The target is an XRE family transcriptional regulator from Lactobacillus delbrueckii.

Target sequence: MIRQNSDVRAAIKASGLKQYEVATLMNVSASYLSQLLLQPLSEGHKKRIMAAIKQGESLKGEQE

Starting nanobody binder, numbered sequentially along the chain: QLQLVESGGGLVQPGGSLRLSCEASGFSISGYGMGWYRQAPGKQRELVAFINTVGNTLYADSVKGRFTISRDNAKNTVYLQMNSLRPEDTAIYYCAALPLGPDDIELYWGKGTPVTVSS

Co-folded model of the target and the binder:
């Protein structure tokens, strides 16, 4: 089984954000984000996900 | 010309409350997620509260239970009710709009409103 988008999935995990929190910041449903992550992301979707991670990282306290 | 103008900041004693307002012009906030950020001297700007277009909210752990973000799309305005204020809440508070498109990755920032919590 091939795991898609390992770089983005790792970034979400490292941020401390839950997937639904990323989805909230993107203004999409959690199921929509889950579907996006099951296939190769477009450059636009990847940029949007990475921007949401950057925006939301401070929600979880001080970064190290 | 797109603008976000924050107001409501000031000097308040610890334990006090303030209500910040952010009025948008040149665009409708109804299509945007909206957030409040703060930046204390020598620190990085941090997101403290966020509300998306359907009203779902997120809060930084440091402000959970004390701050409440809300939006009034008819007035094109976003609010931050800040209760039980502490000296560590001292910062310049900024309103931001998050564009929804996949190619719109930059936040639009207001000018900021200073909040000082001190006796």
């Amino acid at each position: 089984m091939i795991r898609q988008n390992s770089d983005v999935r790792a970034a979400i995990k490292a941020s401390g954000l839950k997937q639904y929190e990323v989805a909230t910041l993107m203004n999409v449903s959690a199921s929509y984000l889950s579907q996006l992550l099951l296939q190769p992301l477009s450059e636009g979707h990847k940029k949007r996900i990475m921007a949401a991670i950057k925006q939301g990282e401070s929600l979880k306290g001080e970064q190290e | 010309q797109l603008q976000l103008v924050e107001s409501g900041g000031g000097l308040v004693q610890p334990g006090g409350s303030l209500r910040l307002s952010c009025e948008a012009s040149g665009f409708s906030i109804s299509g945007y997620g909206m957030g409040w950020y703060r930046q204390a001297p020598g620190k990085q700007r941090e997101l403290v509260a966020f509300i998306n277009t359907v009203g779902n909210t997120l809060y930084a752990d440091s402000v959970k239970g004390r701050f409440t973000i809300s939006r009034d799309n008819a007035k094109n305005t976003v609010y931050l009710q800040m209760n039980s204020l502490r000296p560590e809440d001292t910062a310049i508070y900024y309103c931001a709009a998050l564009p929804l498109g996949p190619d719109d990755i930059e936040l639009y920032w207001g000018k900021g409103t200073p909040v000082t919590v001190s006796s």

All structures and binding effects described here are computed estimates that await experimental confirmation.

The first design changes binder Leu58 to Pro, Ile105 to Gln and Leu107 to Asp, which, according to the model, probably lowers affinity greatly. Originally, Leu58 in CDR2 rests against target Glu21, Thr24, Leu25 and Leu59, while in CDR3 Ile105 meets target Ala51 and Leu107 grazes target Gln55. The variant cannot be placed reliably on the target. Lost nonpolar packing is a plausible cause, though no single substitution can be blamed. The starting design remains the incumbent, the best so far and the basis for the next design.

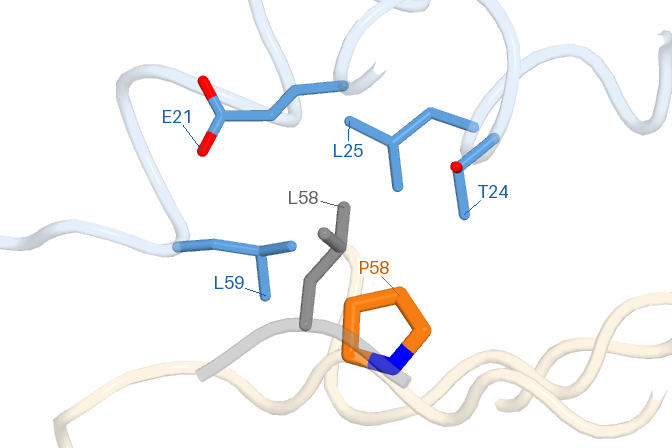
Leu58 to Pro beside target Glu21, Thr24, Leu25 and Leu59, with the old side chain gray, the new one orange and target residues blue. Dashes in these pictures mark polar contacts in a single prediction; the discussion ignores those that don't recur across predictions.

The next substitution is Pro102 to Gly in CDR3, and predicted affinity is maintained. Proline lies against target Gly44, whereas glycine has no lasting contact, so this interaction appears dispensable. The incumbent is kept.

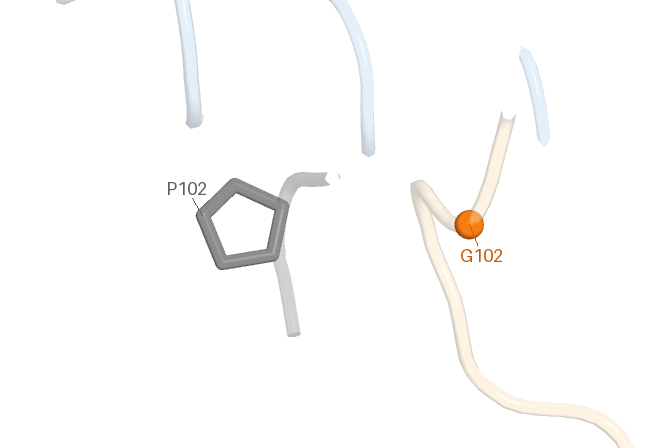
Pro102 to Gly, with the old binder superimposed on the new pose.

With Leu100 to Ala in CDR3, the predicted affinity of the binder rises. Leucine packs against Asn27 in a target loop, which alanine only just reaches. The reduced contact does not explain the gain, but this design becomes the incumbent.

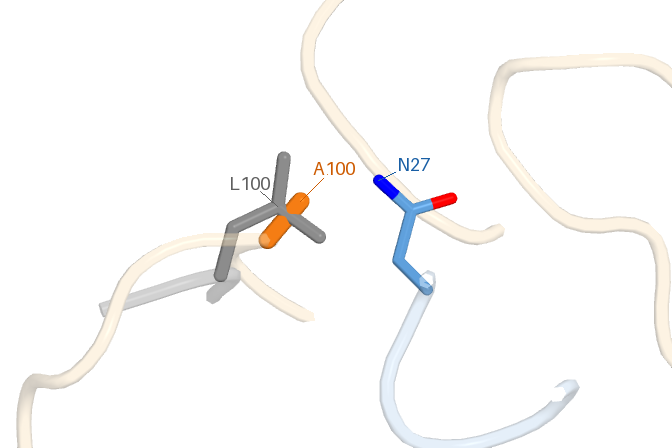
Leu100 to Ala beside target Asn27.

Computationally, the binder carrying Phe50 to Thr in CDR2 binds less favorably than the incumbent. The aromatic ring covers Thr24 and Leu25 on a target helix, while threonine merely brushes Leu25. A small polar side chain probably leaves this patch poorly covered, and Phe50 stays.

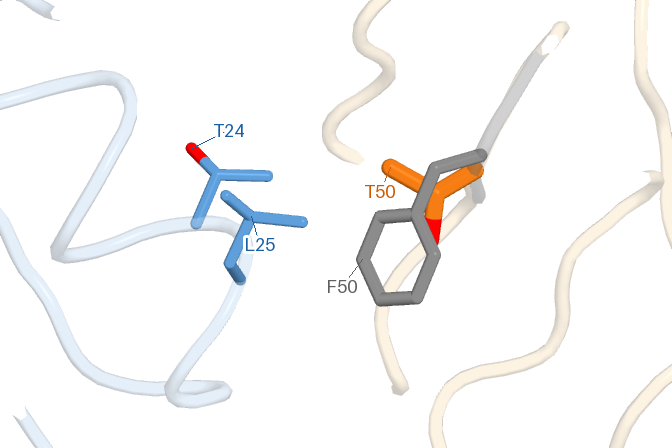
Phe50 to Thr beside target Thr24 and Leu25.

If Val54 to Thr, Ala100 to Leu and Asp104 to Gly are introduced together, the prediction is essentially no change in binding. Leu100 recovers its packing against target Asn27, CDR2 position 54 skims that residue as before, and CDR3 position 104 has no stable contact in either form. Opposing effects could be hidden in the combination, which is not adopted.

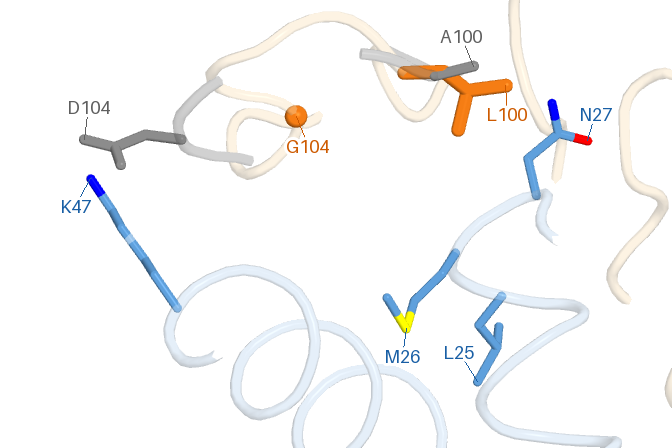
Ala100 to Leu and Asp104 to Gly, with target Leu25, Met26, Asn27 and Lys47.

In the modelled complex, the CDR2 variant combining Thr53 to Gln, Leu58 to His and Tyr59 to Phe binds far less favorably than the incumbent. Thr53 normally hydrogen-bonds to target Asn27, Leu58 sits among target Glu21, Thr24, Leu25 and Leu59, and Tyr59 lightly touches target Leu59. No dependable binding pose emerges, and the design is dropped. Polar histidine may suit the leucine site poorly, but its effect cannot be separated from the others.

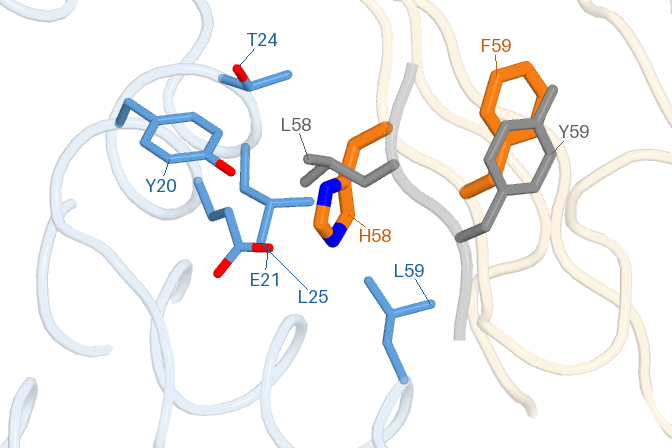
Leu58 to His and Tyr59 to Phe, with target Tyr20, Glu21, Thr24, Leu25 and Leu59.

According to the model, combining Leu98 to Phe, Ala100 to Leu and Asp104 to Gly in CDR3 probably boosts affinity. Leu98 only grazes target Leu25 and Gln55, whereas phenylalanine packs against Gln55. Leu100 again rests on target Asn27, and Gly104 comes just within reach of target Arg48. Elsewhere, binder Tyr37 gains a hydrogen bond to the target Gln55 backbone, and binder Ile105 gains packing with Arg48 and a backbone hydrogen bond to Gln55. Since the other two substitutions appeared in an earlier neutral design, Phe98 is the likeliest contributor, although it is not isolated here. All three pass into the new incumbent.

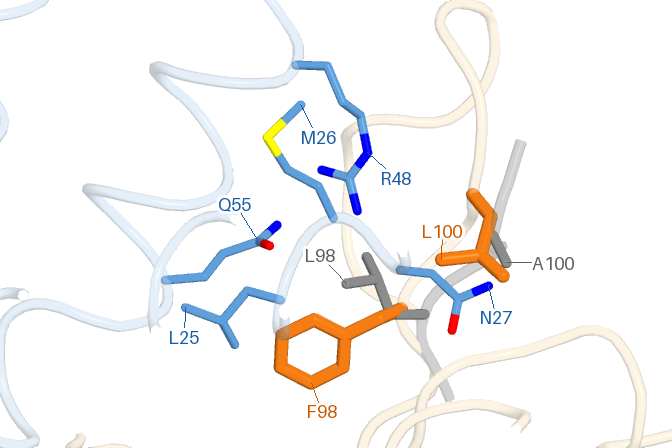
Ala100 to Leu and Leu98 to Phe, with target Leu25, Met26, Asn27, Arg48 and Gln55.

The following design changes Leu107 to Gln, and predicted affinity worsens. In the incumbent, Leu107 lies against target Gln55, but glutamine finds no steady partner. Binder Ile105 also loses its contacts with target Arg48, Ala51 and Gln55. Binder Asn52 gains a hydrogen bond to the target Thr24 backbone and packing with target Asn27, apparently too little to compensate. Leucine is retained.

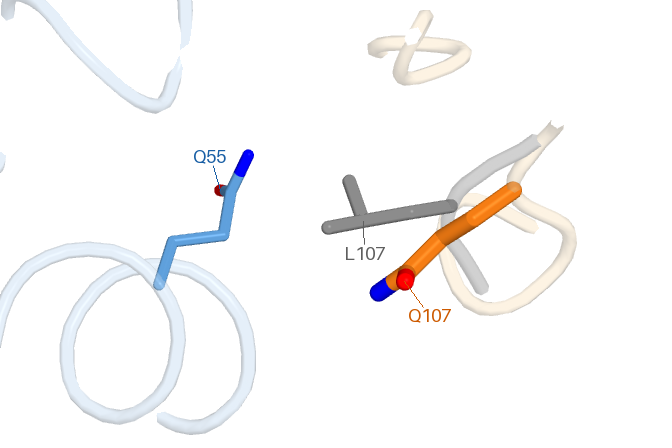
Leu107 to Gln beside target Gln55.

With Val54 to Gly, computed affinity falls. Valine has no persistent target contact in the incumbent, and glycine scarcely reaches target Asn27, so the contacts do not account for the loss. Glycine may make CDR2 too flexible next to the hydrogen-bonding Thr53. Val54 stays.

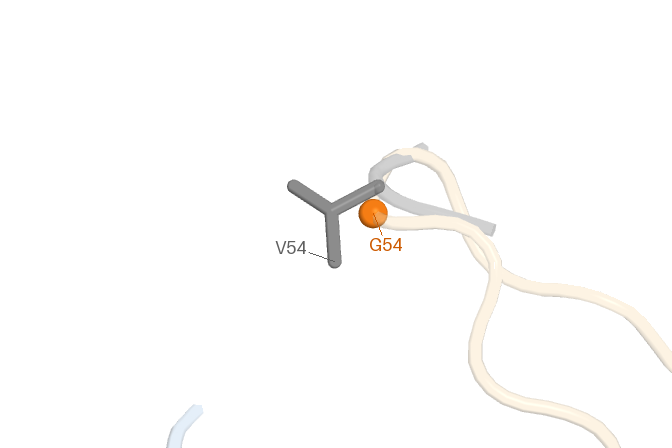
Val54 to Gly in the binder.

Computationally, the binder carrying Leu107 to Ile compares unfavorably with the incumbent. Packing against target Gln55 dwindles to a light touch, and the backbone-mediated hydrogen bonds linking that residue to binder Tyr37 and Ile105 disappear, although binder Asn52 gains contact with target Asn27. Taken with the glutamine result, this suggests that position 107 needs the shape of leucine as well as its hydrophobicity. The substitution is discarded.

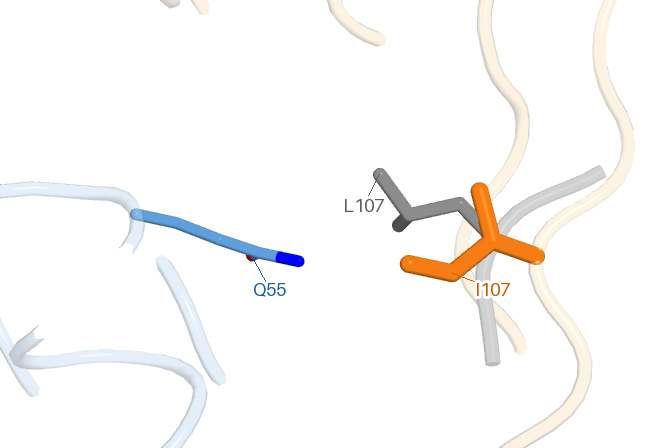
Leu107 to Ile beside target Gln55, with the old binder superimposed on the new pose.

If Phe98 to Val is introduced, the predicted result is impaired binding. Valine loses the ring's contact with target Gln55. Binder Leu107 also stops packing there, Tyr37 loses its bond to the Gln55 backbone, and Ile105 leaves target Arg48. The large ring therefore seems to support neighboring contacts as well as making its own, and it is kept.

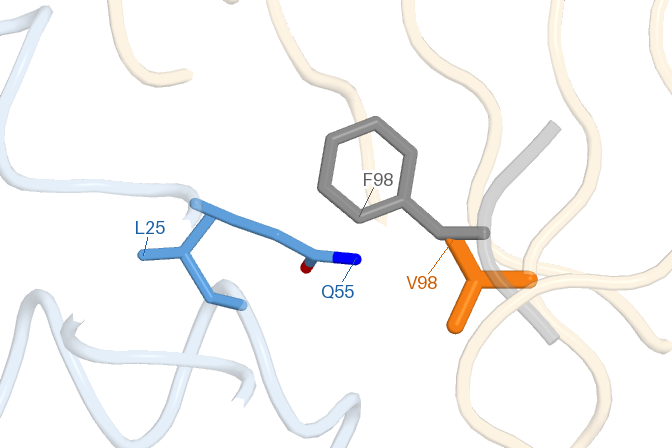
Phe98 to Val beside target Leu25 and Gln55.

In the modelled complex, the Leu58 to Ile variant binds far less favorably than the incumbent. Isoleucine still meets target Glu21, Thr24, Leu25 and Leu59, so the local contacts do not explain so large a loss. Farther away, binder Tyr37 loses its bond to the target Gln55 backbone, and Ile105 separates from target Arg48 and Ala51. Branching closer to the backbone may shift how the whole binder sits. Leu58 is retained.

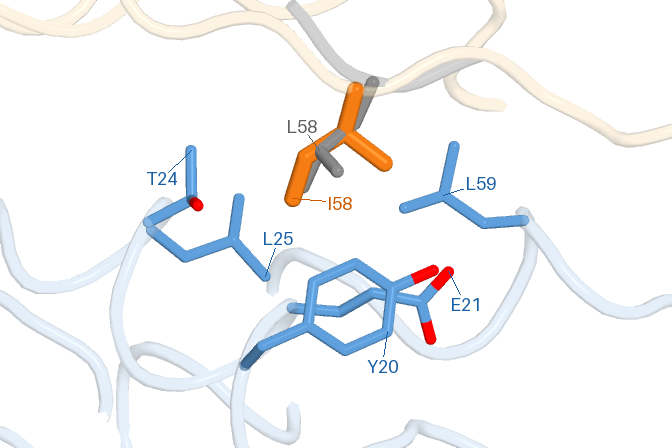
Leu58 to Ile among target Tyr20, Glu21, Thr24, Leu25 and Leu59.

The model indicates that Phe50 to Gln probably lowers affinity sharply. Without the ring that covers target Thr24 and Leu25, the binder has no reliable predicted placement. As with threonine, a polar side chain seems a poor match for this largely nonpolar patch, and the incumbent stands.

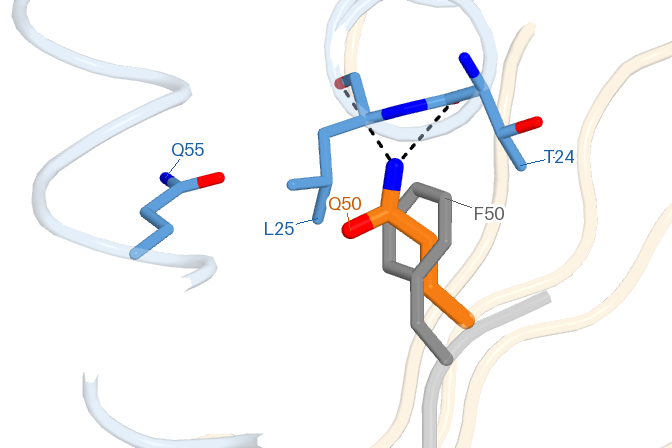
Phe50 to Gln beside target Thr24, Leu25 and Gln55.

Next comes Leu100 to Thr, for which predicted affinity is maintained. Packing against target Asn27 gives way to glancing contacts with Asn27 and target Arg48, while binder Ile105 loses its packing with Arg48 and its backbone hydrogen bond to target Gln55. Position 100 appears tolerant, and those Ile105 contacts seem inessential. The incumbent is unchanged.

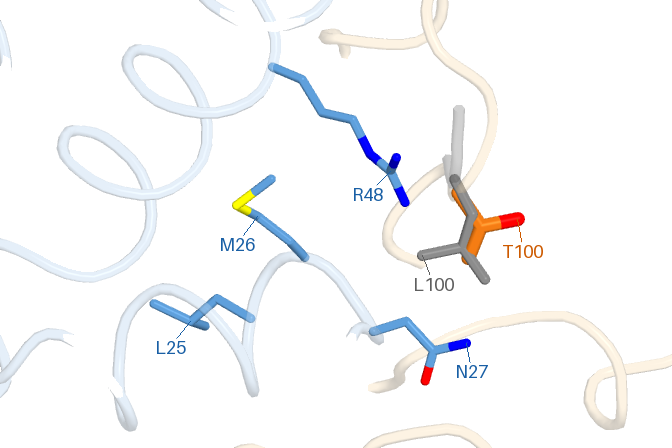
Leu100 to Thr beside target Leu25, Met26, Asn27 and Arg48.

With Phe50 to Trp, Val54 to Phe and Ile105 to Val, predicted affinity falls. Tryptophan keeps contact with target Leu25 but not Thr24, and Phe54 reaches target Val28. Val105 rests on target Lys47, giving up the contacts of isoleucine with target Arg48, Ala51 and Gln55. Binder Tyr37 also loses its bond to the Gln55 backbone. The new packing seems not to repay these losses, though the individual effects are unresolved, and none of the substitutions is kept.

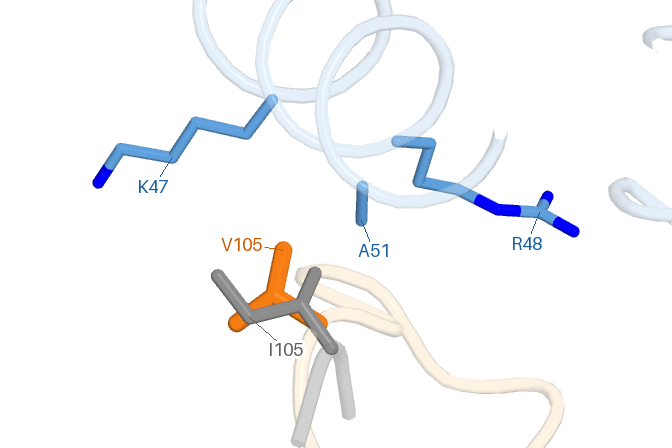
Ile105 to Val beside target Lys47, Arg48 and Ala51.

Computationally, the binder carrying Pro99 to Glu in CDR3 binds far more favorably than the incumbent. Proline only brushes target Arg48, and glutamate has no steady target contact, so the benefit appears indirect. Binder Asp103 gains a salt bridge with target Lys47, and Leu100 moves from target Asn27 to Met26. Binder Tyr37 trades its bond to the target Gln55 backbone for one to the side chain, while Ile105 releases Arg48. Removing the backbone constraint of proline may let CDR3 settle more favorably. This design becomes the incumbent.

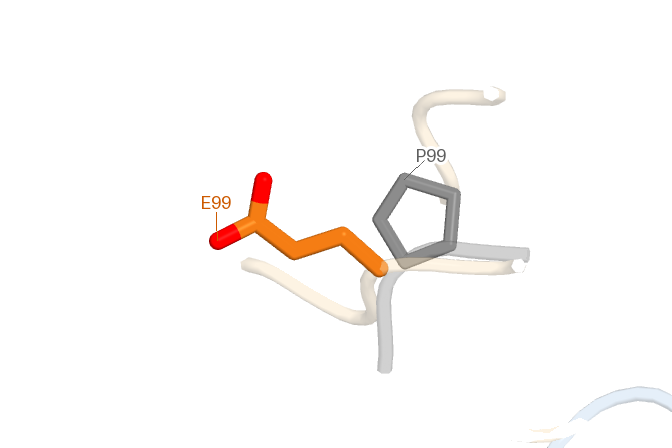
Pro99 to Glu in the binder.

If Gly33 to Ser is introduced in CDR1, the predicted result is severely impaired binding. Glycine makes no lasting target contact, and serine only grazes target Asn27. However, binder Asn52 loses contact with target Thr24, Leu100 leaves target Met26, and Gly101 loses a backbone hydrogen bond to target Arg48. Even a small side chain here may crowd the adjacent binder loops, and Gly33 stays.

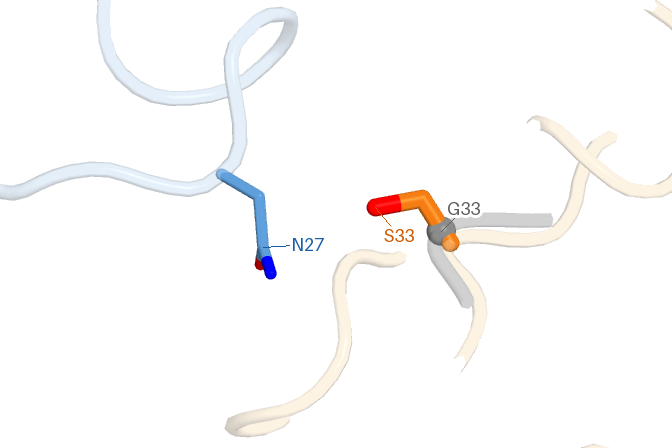
Gly33 to Ser beside target Asn27.

In the modelled complex, the variant combining Gly31 to Asp, Asn56 to Thr and Glu99 to Ser binds about as favorably as the incumbent. Thr56 in CDR2 packs against target Thr24, which asparagine only skims, while position 31 in CDR1 and position 99 remain without stable target contacts. Unless the effects cancel, the tolerance of serine suggests that the earlier gain owes more to removing proline than to adding charge. The incumbent is kept.

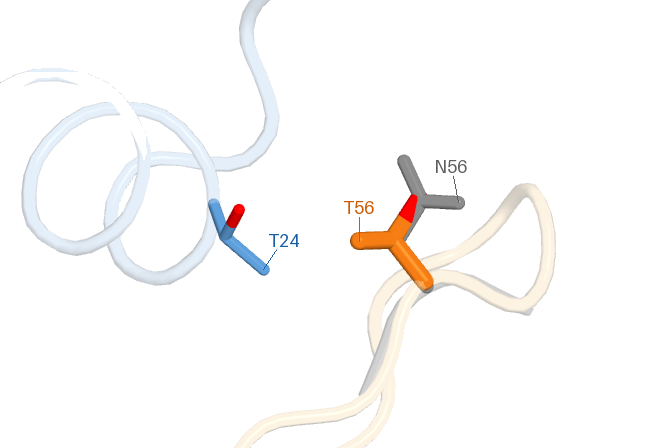
Asn56 to Thr beside target Thr24.

The best design overall is therefore the one that introduces Glu99. It differs from the start by Leu98 to Phe, Pro99 to Glu and Asp104 to Gly, with position 100 having returned to leucine. It is predicted to bind far better than the start, and its interface is modelled with confidence.

Final sequence: QLQLVESGGGLVQPGGSLRLSCEASGFSISGYGMGWYRQAPGKQRELVAFINTVGNTLYADSVKGRFTISRDNAKNTVYLQMNSLRPEDTAIYYCAAFELGPDGIELYWGKGTPVTVSS

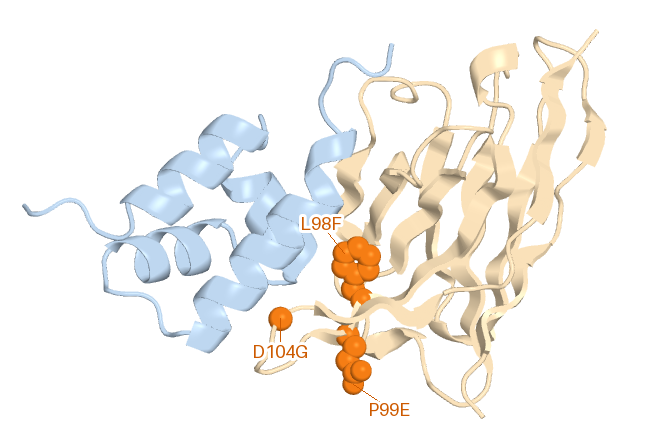
The whole final complex, with the target pale blue, the binder pale orange and the side chains that differ from the start as orange spheres.

The predictions favor a binder that covers the helical surface around target Thr24 and Leu25 with closely fitting nonpolar side chains, namely phenylalanine at position 50 and leucine at 58. Around this core, binder Asn52 meets target Thr24, and Thr53 hydrogen-bonds to target Asn27. The framework also takes part, with Leu47, Ala60 and Asp61 engaging the target Ser58 and Leu59 segment through packing and backbone hydrogen bonds.

At target Gln55, the predictions favor an aromatic ring at binder position 98 and leucine at 107, alongside the hydrogen bond from Tyr37. They also favor a residue other than proline at 99. In the resulting CDR3 arrangement, the Gly101 backbone bonds to target Arg48, Asp103 pairs with target Lys47, and Ile105 lies on target Ala51 and Ala52. Binder positions 100 and 102 appear comparatively permissive.

The substitutions to avoid, on these predictions, are polar residues at binder positions 50 and 107, a small side chain at 98, glycine at 54 and an added side chain at 33. Even isoleucine in place of leucine is disfavored at 58 and 107, which suggests that this target demands a particular side-chain shape as well as hydrophobic character.